# A minibinder against a Streptomyces response regulator receiver domain

The target was a response regulator receiver domain-containing protein from Streptomyces.

Target sequence: MTAVPGPITVVIADDERTVRESLALILEAQPDLEVVATAADGETALRTCTELRPDVALLDVRMPGRDGLWVLAALAGRGLVGPGPGAVQVLMLTTFDHARYQADAVAHGARGVLLKSLPWEELVAQVRAAHGARHRG

Starting binder sequence: PSIKEHLEKLAKLIEEIKEEIKEQGGSSPLLFFLLPNLMDLYPKLKKEYEEEQKRKGGGKKKNN

A model of the two together, with the target as the first chain:
Amino acid sequence: MTAVPGPITVVIADDERTVRESLALILEAQPDLEVVATAADGETALRTCTELRPDVALLDVRMPGRDGLWVLAALAGRGLVGPGPGAVQVLMLTTFDHARYQADAVAHGARGVLLKSLPWEELVAQVRAAHGARHRG
Amino acid sequence: PSIKEHLEKLAKLIEEIKEEIKEQGGSSPLLFFLLPNLMDLYPKLKKEYEEEQKRKGGGKKKNN
Repeated sequence: MTAVPGPITVVIADDERTVRESLALILEAQPDLEVVATAADGETALRTCTELRPDVALLDVRMPGRDGLWVLAALAGRGLVGPGPGAVQVLMLTTFDHARYQADAVAHGARGVLLKSLPWEELVAQVRAAHGARHRG
Repeated sequence: PSIKEHLEKLAKLIEEIKEEIKEQGGSSPLLFFLLPNLMDLYPKLKKEYEEEQKRKGGGKKKNN
């Protein structure tokens, strides 16, 4: 079974416009990545991820109202997160590293928590890694 | 969107972040981290655009 896969699809959720746009431009600079939507709040993020089923979702932990952990839990409750093929791979984003968020995120099925300050090459590598294991499978 | 449009958006965002930092609304540590990341990305993407233009023969007519 040899096919050229389409690009890795990504949804970005962050309430700060400059962060959201920065991440989108970083990821879209890679020919194998496509940002298929962005969301400025948790309710939009949940709807968008449910409808589009991206390969990877980057979810800001701290959003006003429905935050990123709420979105993660809601996706998990809908059976959309997890180890299976077609599941959305969630990477949570935070300004500062907090071990507490990491445990809660992983408990709800996220692949991990990343700093928003990562060098852009490392962010890209993490997105590819989240997708690549399933792609081979 | 084309790589050219992408570069234009990136340049605009870089300038917006610089202005936000100057106007005190940019005292957020996050903007301080984002700017160097984008300033590093921009020339690398521009180099890729220029290489793509050479492969497509963009604007070149011929060389005998």

All structures and binding effects described here were computed, and none was measured in a laboratory.

## The two binder helices and their polar contacts

Introducing H6R+D40R+L41V into the starting binder, the initial working design, lowered its predicted affinity. In helix 1, His6 had touched target Leu25, Glu28 and Ala29, whereas arginine reached only Glu28. In helix 2, Arg40 replaced a like-charge clash with target Glu121 by a salt bridge, but the hydrogen bond to target Trp120 went, as did binder Lys44's own bridge to Glu121. Val41 fell short of target Ala29. I suspect one salt bridge was merely traded for another while packing was lost.

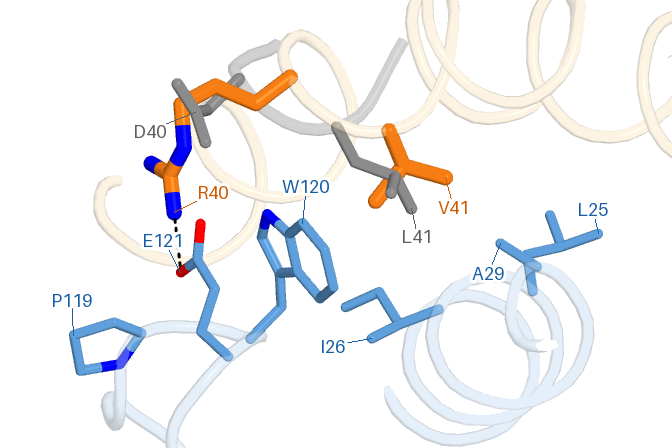
L41V and D40R near target Ile26, Ala29, Trp120 and Glu121, with old side chains gray, new ones orange and target residues blue. These views use one predicted model apiece and draw its polar contacts as dashes; some don't hold up in repeat predictions, and the text doesn't count them.

The L10T+L13W+N37K variant was predicted to bind far more weakly than the working design. It had no reliable pose, so only the old contacts could be read. Leu10 had rested on target Leu25, Leu13 had covered target Glu21, Ser22 and Leu25, and Asn37 had hydrogen-bonded to the target backbone at Leu118 and Trp120. Lysine cannot reproduce an amide's bonding pattern, but any of the three substitutions could have been responsible.

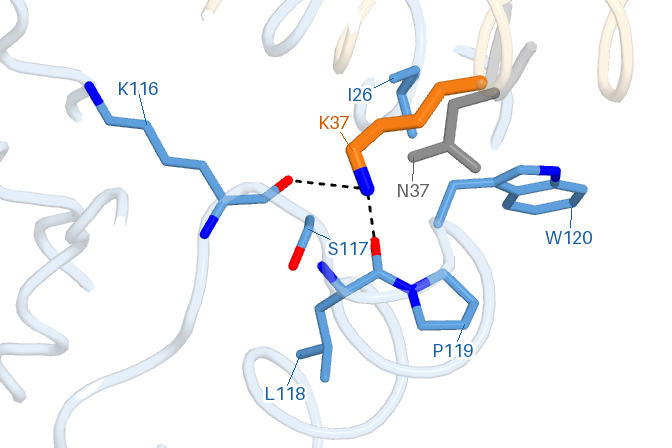
N37K beside the target stretch from Lys116 to Trp120.

With I17L, affinity was expected to stay put. Both isomers packed against target Thr18, suggesting that branching mattered little here, and Ile17 was retained.

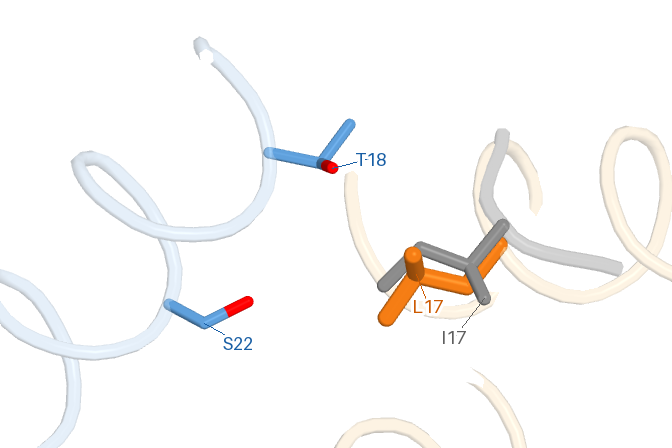
I17L beside target Thr18 and Ser22.

Introducing H6I+D40S+K56N raised the predicted affinity, and this became the working design. Ile6 gave up histidine's contact and backbone hydrogen bond with target Leu25 but still lay against Glu28 and Ala29. Ser40 only grazed target Trp120 and Glu121, yet it removed an acid from beside that glutamate. Position 56 had no lasting target contact either way. Elsewhere, binder Pro1 gained target Glu28, and binder Leu34 gained target Thr18. Relief of repulsion was a plausible cause, though no substitution was tested alone.

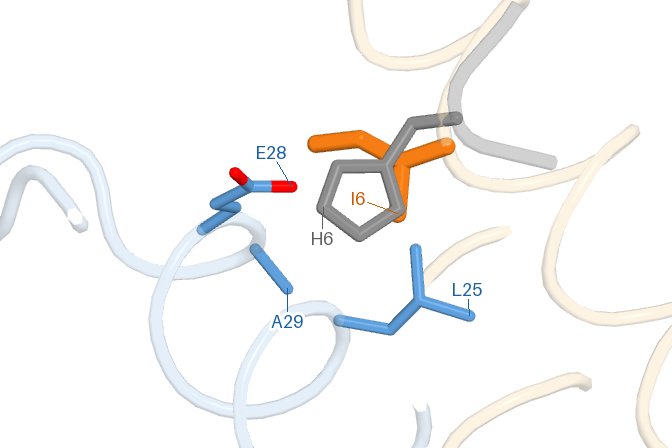
H6I next to target Leu25, Glu28 and Ala29.

## The surface around target Ile26, Ala29 and Trp120

Against this new working design, K9A+P29S+L41Y was predicted to bind far more weakly. No dependable pose emerged. Lys9 had lain on target Leu25, Pro29 had made no stable contact, and Leu41 had sat among target Ile26, Ala29 and Trp120. Tyrosine may have been too bulky for that spot, although alanine also removed most of the side chain at position 9.

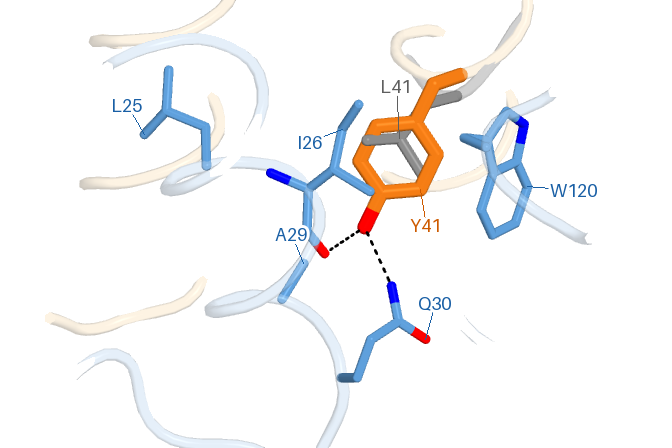
L41Y among target Leu25, Ile26, Ala29, Gln30 and Trp120.

In the case of L41A alone, the computed affinity decreased. Alanine still touched target Trp120 but no longer reached Ile26 or Ala29. New contacts from binder Ile3, Ile6 and Leu30, to target Ala29, Leu25 and Glu16 respectively, did not compensate. I inferred that position 41 needed enough nonpolar bulk to span this patch.

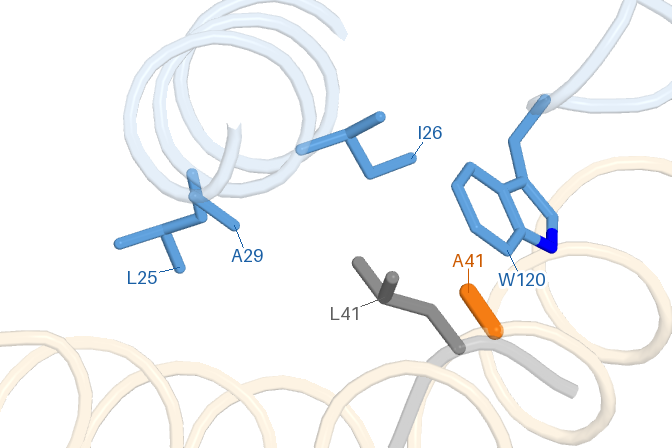
L41A with target Leu25, Ile26, Ala29 and Trp120.

Introducing L13A+F33N+L41Y sharply lowered the predicted affinity. The complex could not be modelled with confidence. The substitutions cut back Leu13 over target Glu21, Ser22 and Leu25, and removed the Phe33 ring from target Ser117. Tyr41 had now appeared in two large losses, but always in company, so its own share remained unknown.

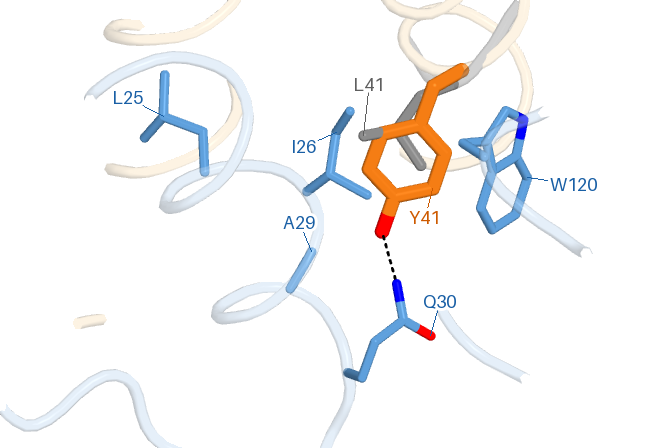
L41Y surrounded by target Ile26, Ala29, Gln30 and Trp120.

The L38I variant was modelled as a weaker binder than the working design. Leucine had touched both Ser22 and Ile26 of the target, while isoleucine kept only Ile26, and binder Leu34 lost target Thr18. Moving the branch toward the backbone apparently spoiled the fit without any change in size.

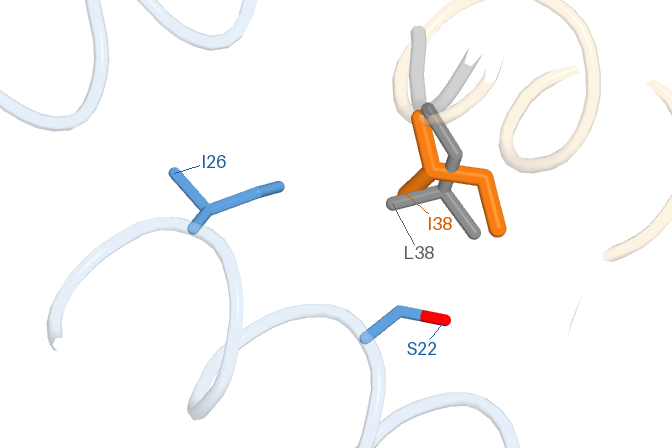
L38I opposite target Ser22 and Ile26.

With L45E, affinity was expected to fall steeply. Leu45 had covered target Ala29, whereas glutamate found no steady partner. Binder Ile17 and Leu34 both came off target Thr18 as binder Pro29 met target Phe96, hinting that the whole binder had shifted. A carboxylate was probably a poor match for the alanine's methyl group.

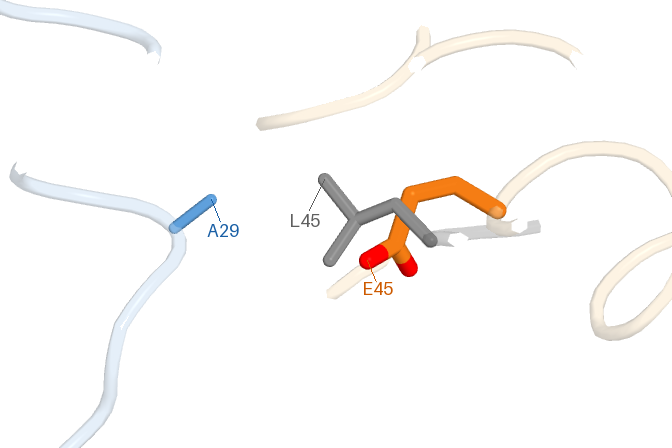
L45E near target Ala29.

## The start of helix 2 and the rim near target Thr18

Introducing S27K+P29I+F32I left the predicted affinity about the same, and none was carried forward. Loop position 27 and helix 2 positions 29 and 32 had no persistent target contact before or after, which probably explained their tolerance. Binder Leu34 again lost target Thr18, so that loss did not always signal a penalty.

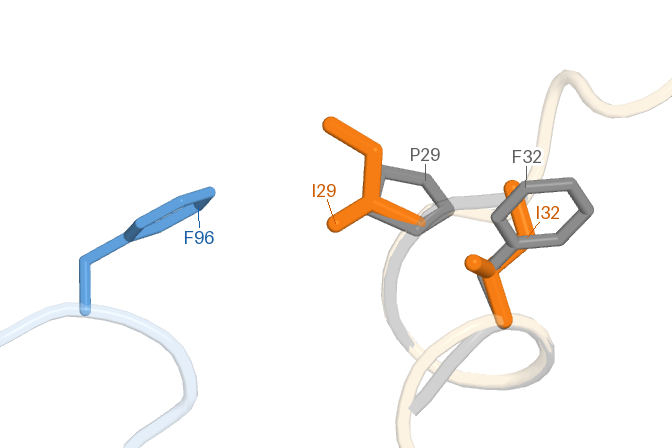
P29I and F32I with target Phe96.

L31F and the working design were predicted to bind about equally. Leucine had only brushed target Thr18, and the larger ring packed against it. Extra contact with this small polar residue seemed to be worth little, and Leu31 stayed.

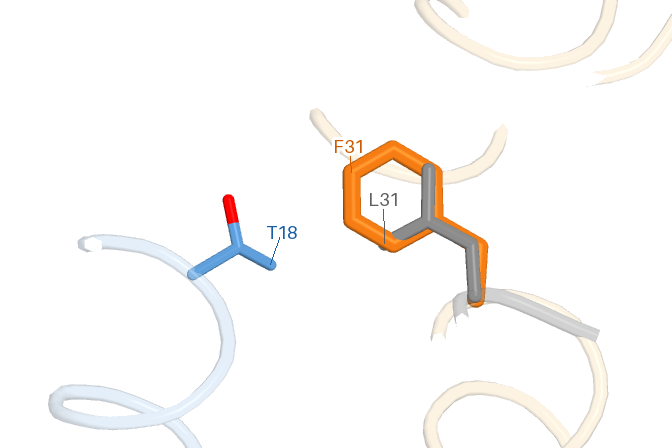
L31F beside target Thr18.

In the case of L10Y+L31I+L38M, the computed affinity dropped heavily. There was no trustworthy pose to inspect. The original leucines had met target Leu25 (position 10), the edge of Thr18 (position 31), and Ser22 and Ile26 (position 38). Position 38 had already proved sensitive to shape, and tyrosine might have crowded Leu25, but the effects could not be separated.

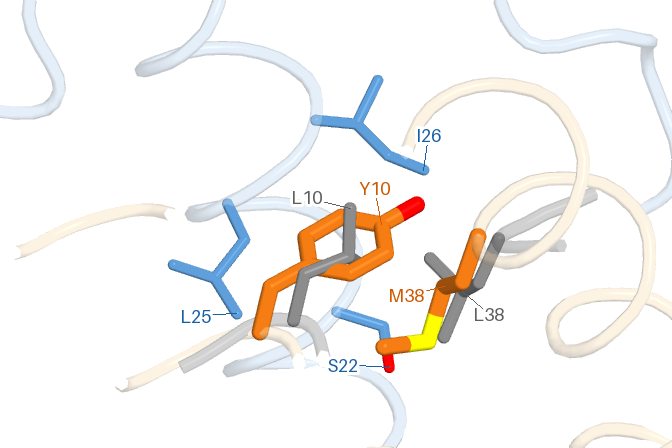
L38M and L10Y against target Ser22, Leu25 and Ile26.

Introducing P1G+K9M+E16Q lowered the predicted affinity. Glycine lost proline's contact with target Glu28, while Met9 lay on target Leu25 as lysine had. Glu16 had sat uncomfortably near target Glu21 but, in the working design, also formed a salt bridge with target Arg17. Glutamine gave up both and just skimmed Thr18 and Glu21, and binder Leu34 left Thr18. The bridge may have been worth more than the repulsion cost, though the other substitutions confounded that reading.

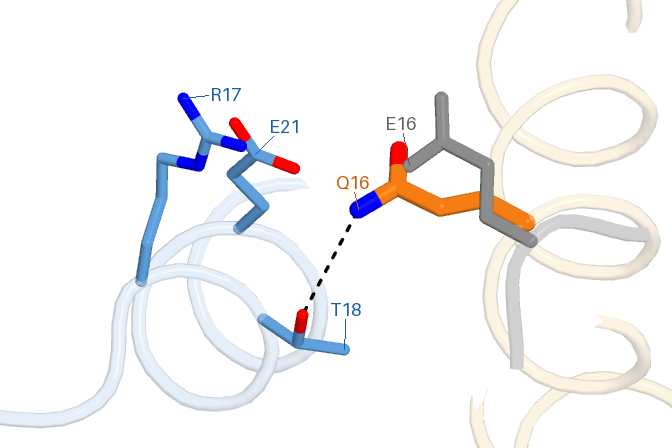
E16Q near target Arg17, Thr18 and Glu21.

## Target Leu25 and the flanking contacts

The L10M variant was predicted to bind more tightly and became the working design. Methionine packed on target Leu25, as leucine had, and binder Leu30 gained a contact with target Thr95. The flexible, unbranched chain may have let the helices settle better, but the local contacts alone did not explain the gain.

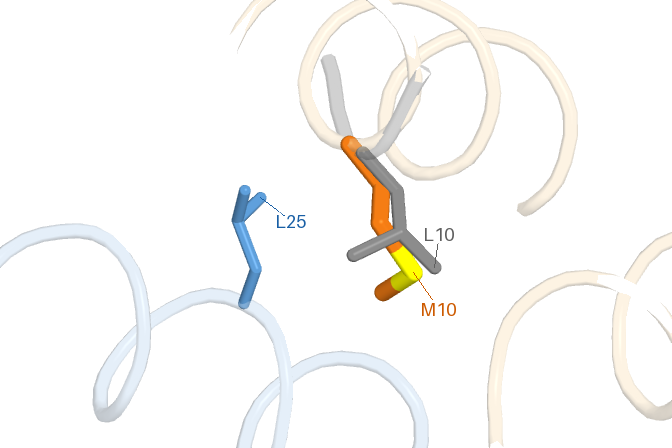
L10M against target Leu25.

With K60D, affinity was expected to hold steady. Neither residue engaged the target from the binder's C-terminal tail, so the charge reversal presumably went unfelt. Lys60 was kept.

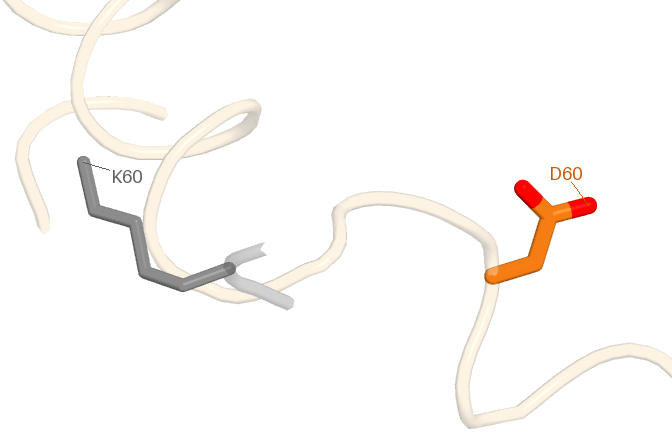
K60D, with the old binder laid onto the new pose and no target residue close enough to draw.

Introducing M10F+L30I+F33W greatly reduced the predicted affinity. Phe10 still met target Leu25 and Trp33 still met target Ser117, while Ile30 kept target Val19 and Lys116 but lost Thr95. Binder Pro1 and Ile6 also came away from target Glu28, and Ile6 from Ala29. A rigid ring at position 10 might have levered that end of helix 1 off the target, although it was not tested alone.

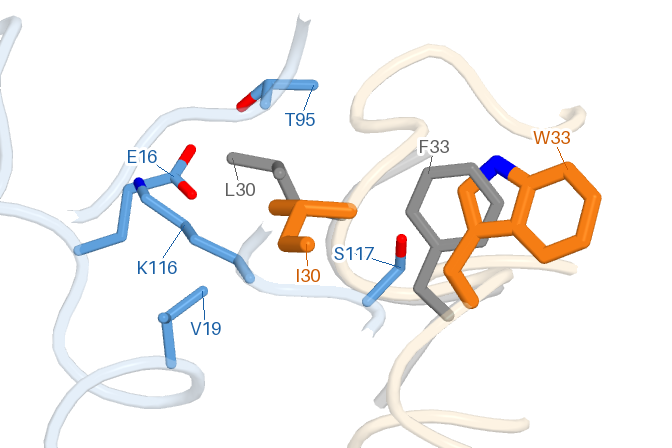
L30I and F33W near target Glu16, Val19, Thr95, Lys116 and Ser117.

I17L, tried again with Met10 present, was predicted to bind much like the working design and was not adopted. Leucine took over isoleucine's contact with target Thr18. Binder Leu31, which by now packed on that threonine, lost it at no evident cost.

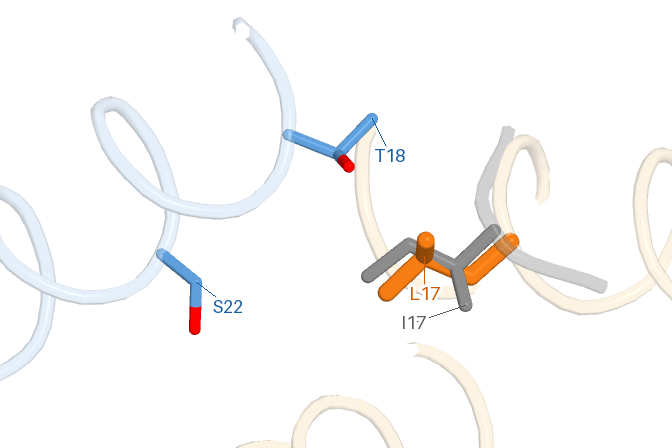
I17L in the Met10 design, with target Thr18 and Ser22.

In the case of L31Q+S40Q+L45I, the computed affinity fell a long way. Gln31 scarcely reached target Thr18, and binder Leu34 lost it. Ser40 had been hydrogen-bonded to target Trp120 in the working design, whereas the longer glutamine made only glancing contact. Ile45 still touched target Ala29. The lost hydrogen bond and the thinner nonpolar cover could both have contributed.

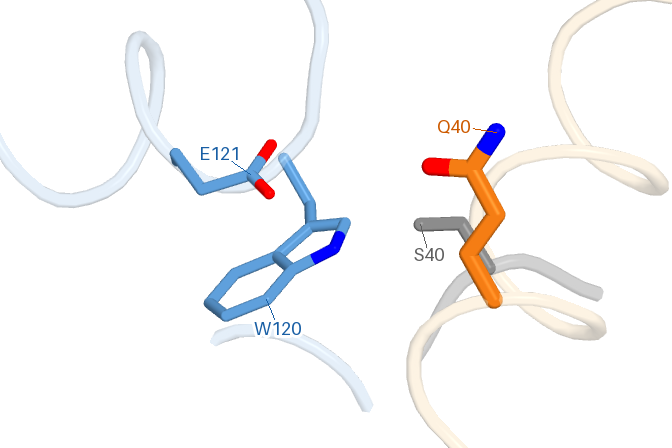
S40Q beside target Trp120 and Glu121.

Introducing L41R lowered the predicted affinity drastically. Leucine had been bridging target Ile26 and Trp120, and arginine kept only Trp120. As with alanine, the Ile26 contact went, and placing a charge against nonpolar surface probably added to the cost.

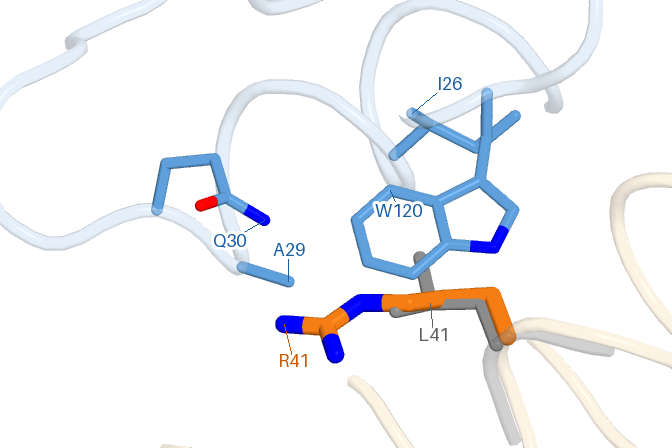
L41R among target Ile26, Ala29, Gln30 and Trp120.

## The whole interface

The best design carried H6I+L10M+D40S+K56N. It had a confidently modelled interface and was predicted to bind far better than the starting binder.

Final binder sequence: PSIKEILEKMAKLIEEIKEEIKEQGGSSPLLFFLLPNLMSLYPKLKKEYEEEQKRNGGGKKKNN

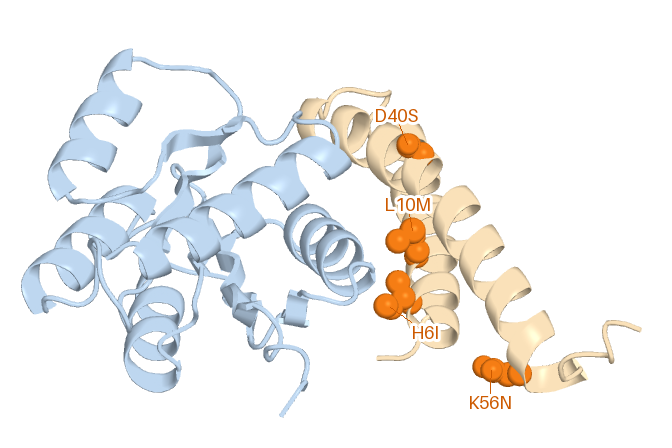
The final complex, with the target pale blue, the binder pale orange and the side chains that differ from the start as orange spheres.

The predictions favored aliphatic side chains fitted closely to the target helix running from Thr18 to Ala29. Single substitutions gave the clearest evidence: leucine at binder position 38 against target Ser22 and Ile26, leucine at 41 between Ile26 and Trp120, leucine at 45 on Ala29, and methionine at 10 on Leu25. They argued against isoleucine at 38, a very small or positively charged residue at 41, and an acid at 45. Aromatic rings at 10 or 41 appeared only in combinations, all with much weaker predicted binding.

With less certainty, the predictions favored Ile6 against target Glu28 and Ala29, and a small neutral hydrogen-bonding residue at 40 beside target Trp120 and Glu121. They also supported keeping binder Leu13 on the target helix, Glu16 paired with target Arg17, and Leu30, Phe33 and Asn37 along the target loop from Lys116 to Trp120, though none was changed alone. Binder Leu34 covered target Thr18, Val19 and Ser22 but was never varied. Positions 17 and 31 accepted the other nonpolar residues tried singly, and the substitutions at 27, 32 and 60, which had no steady target contact, offered no predicted gain.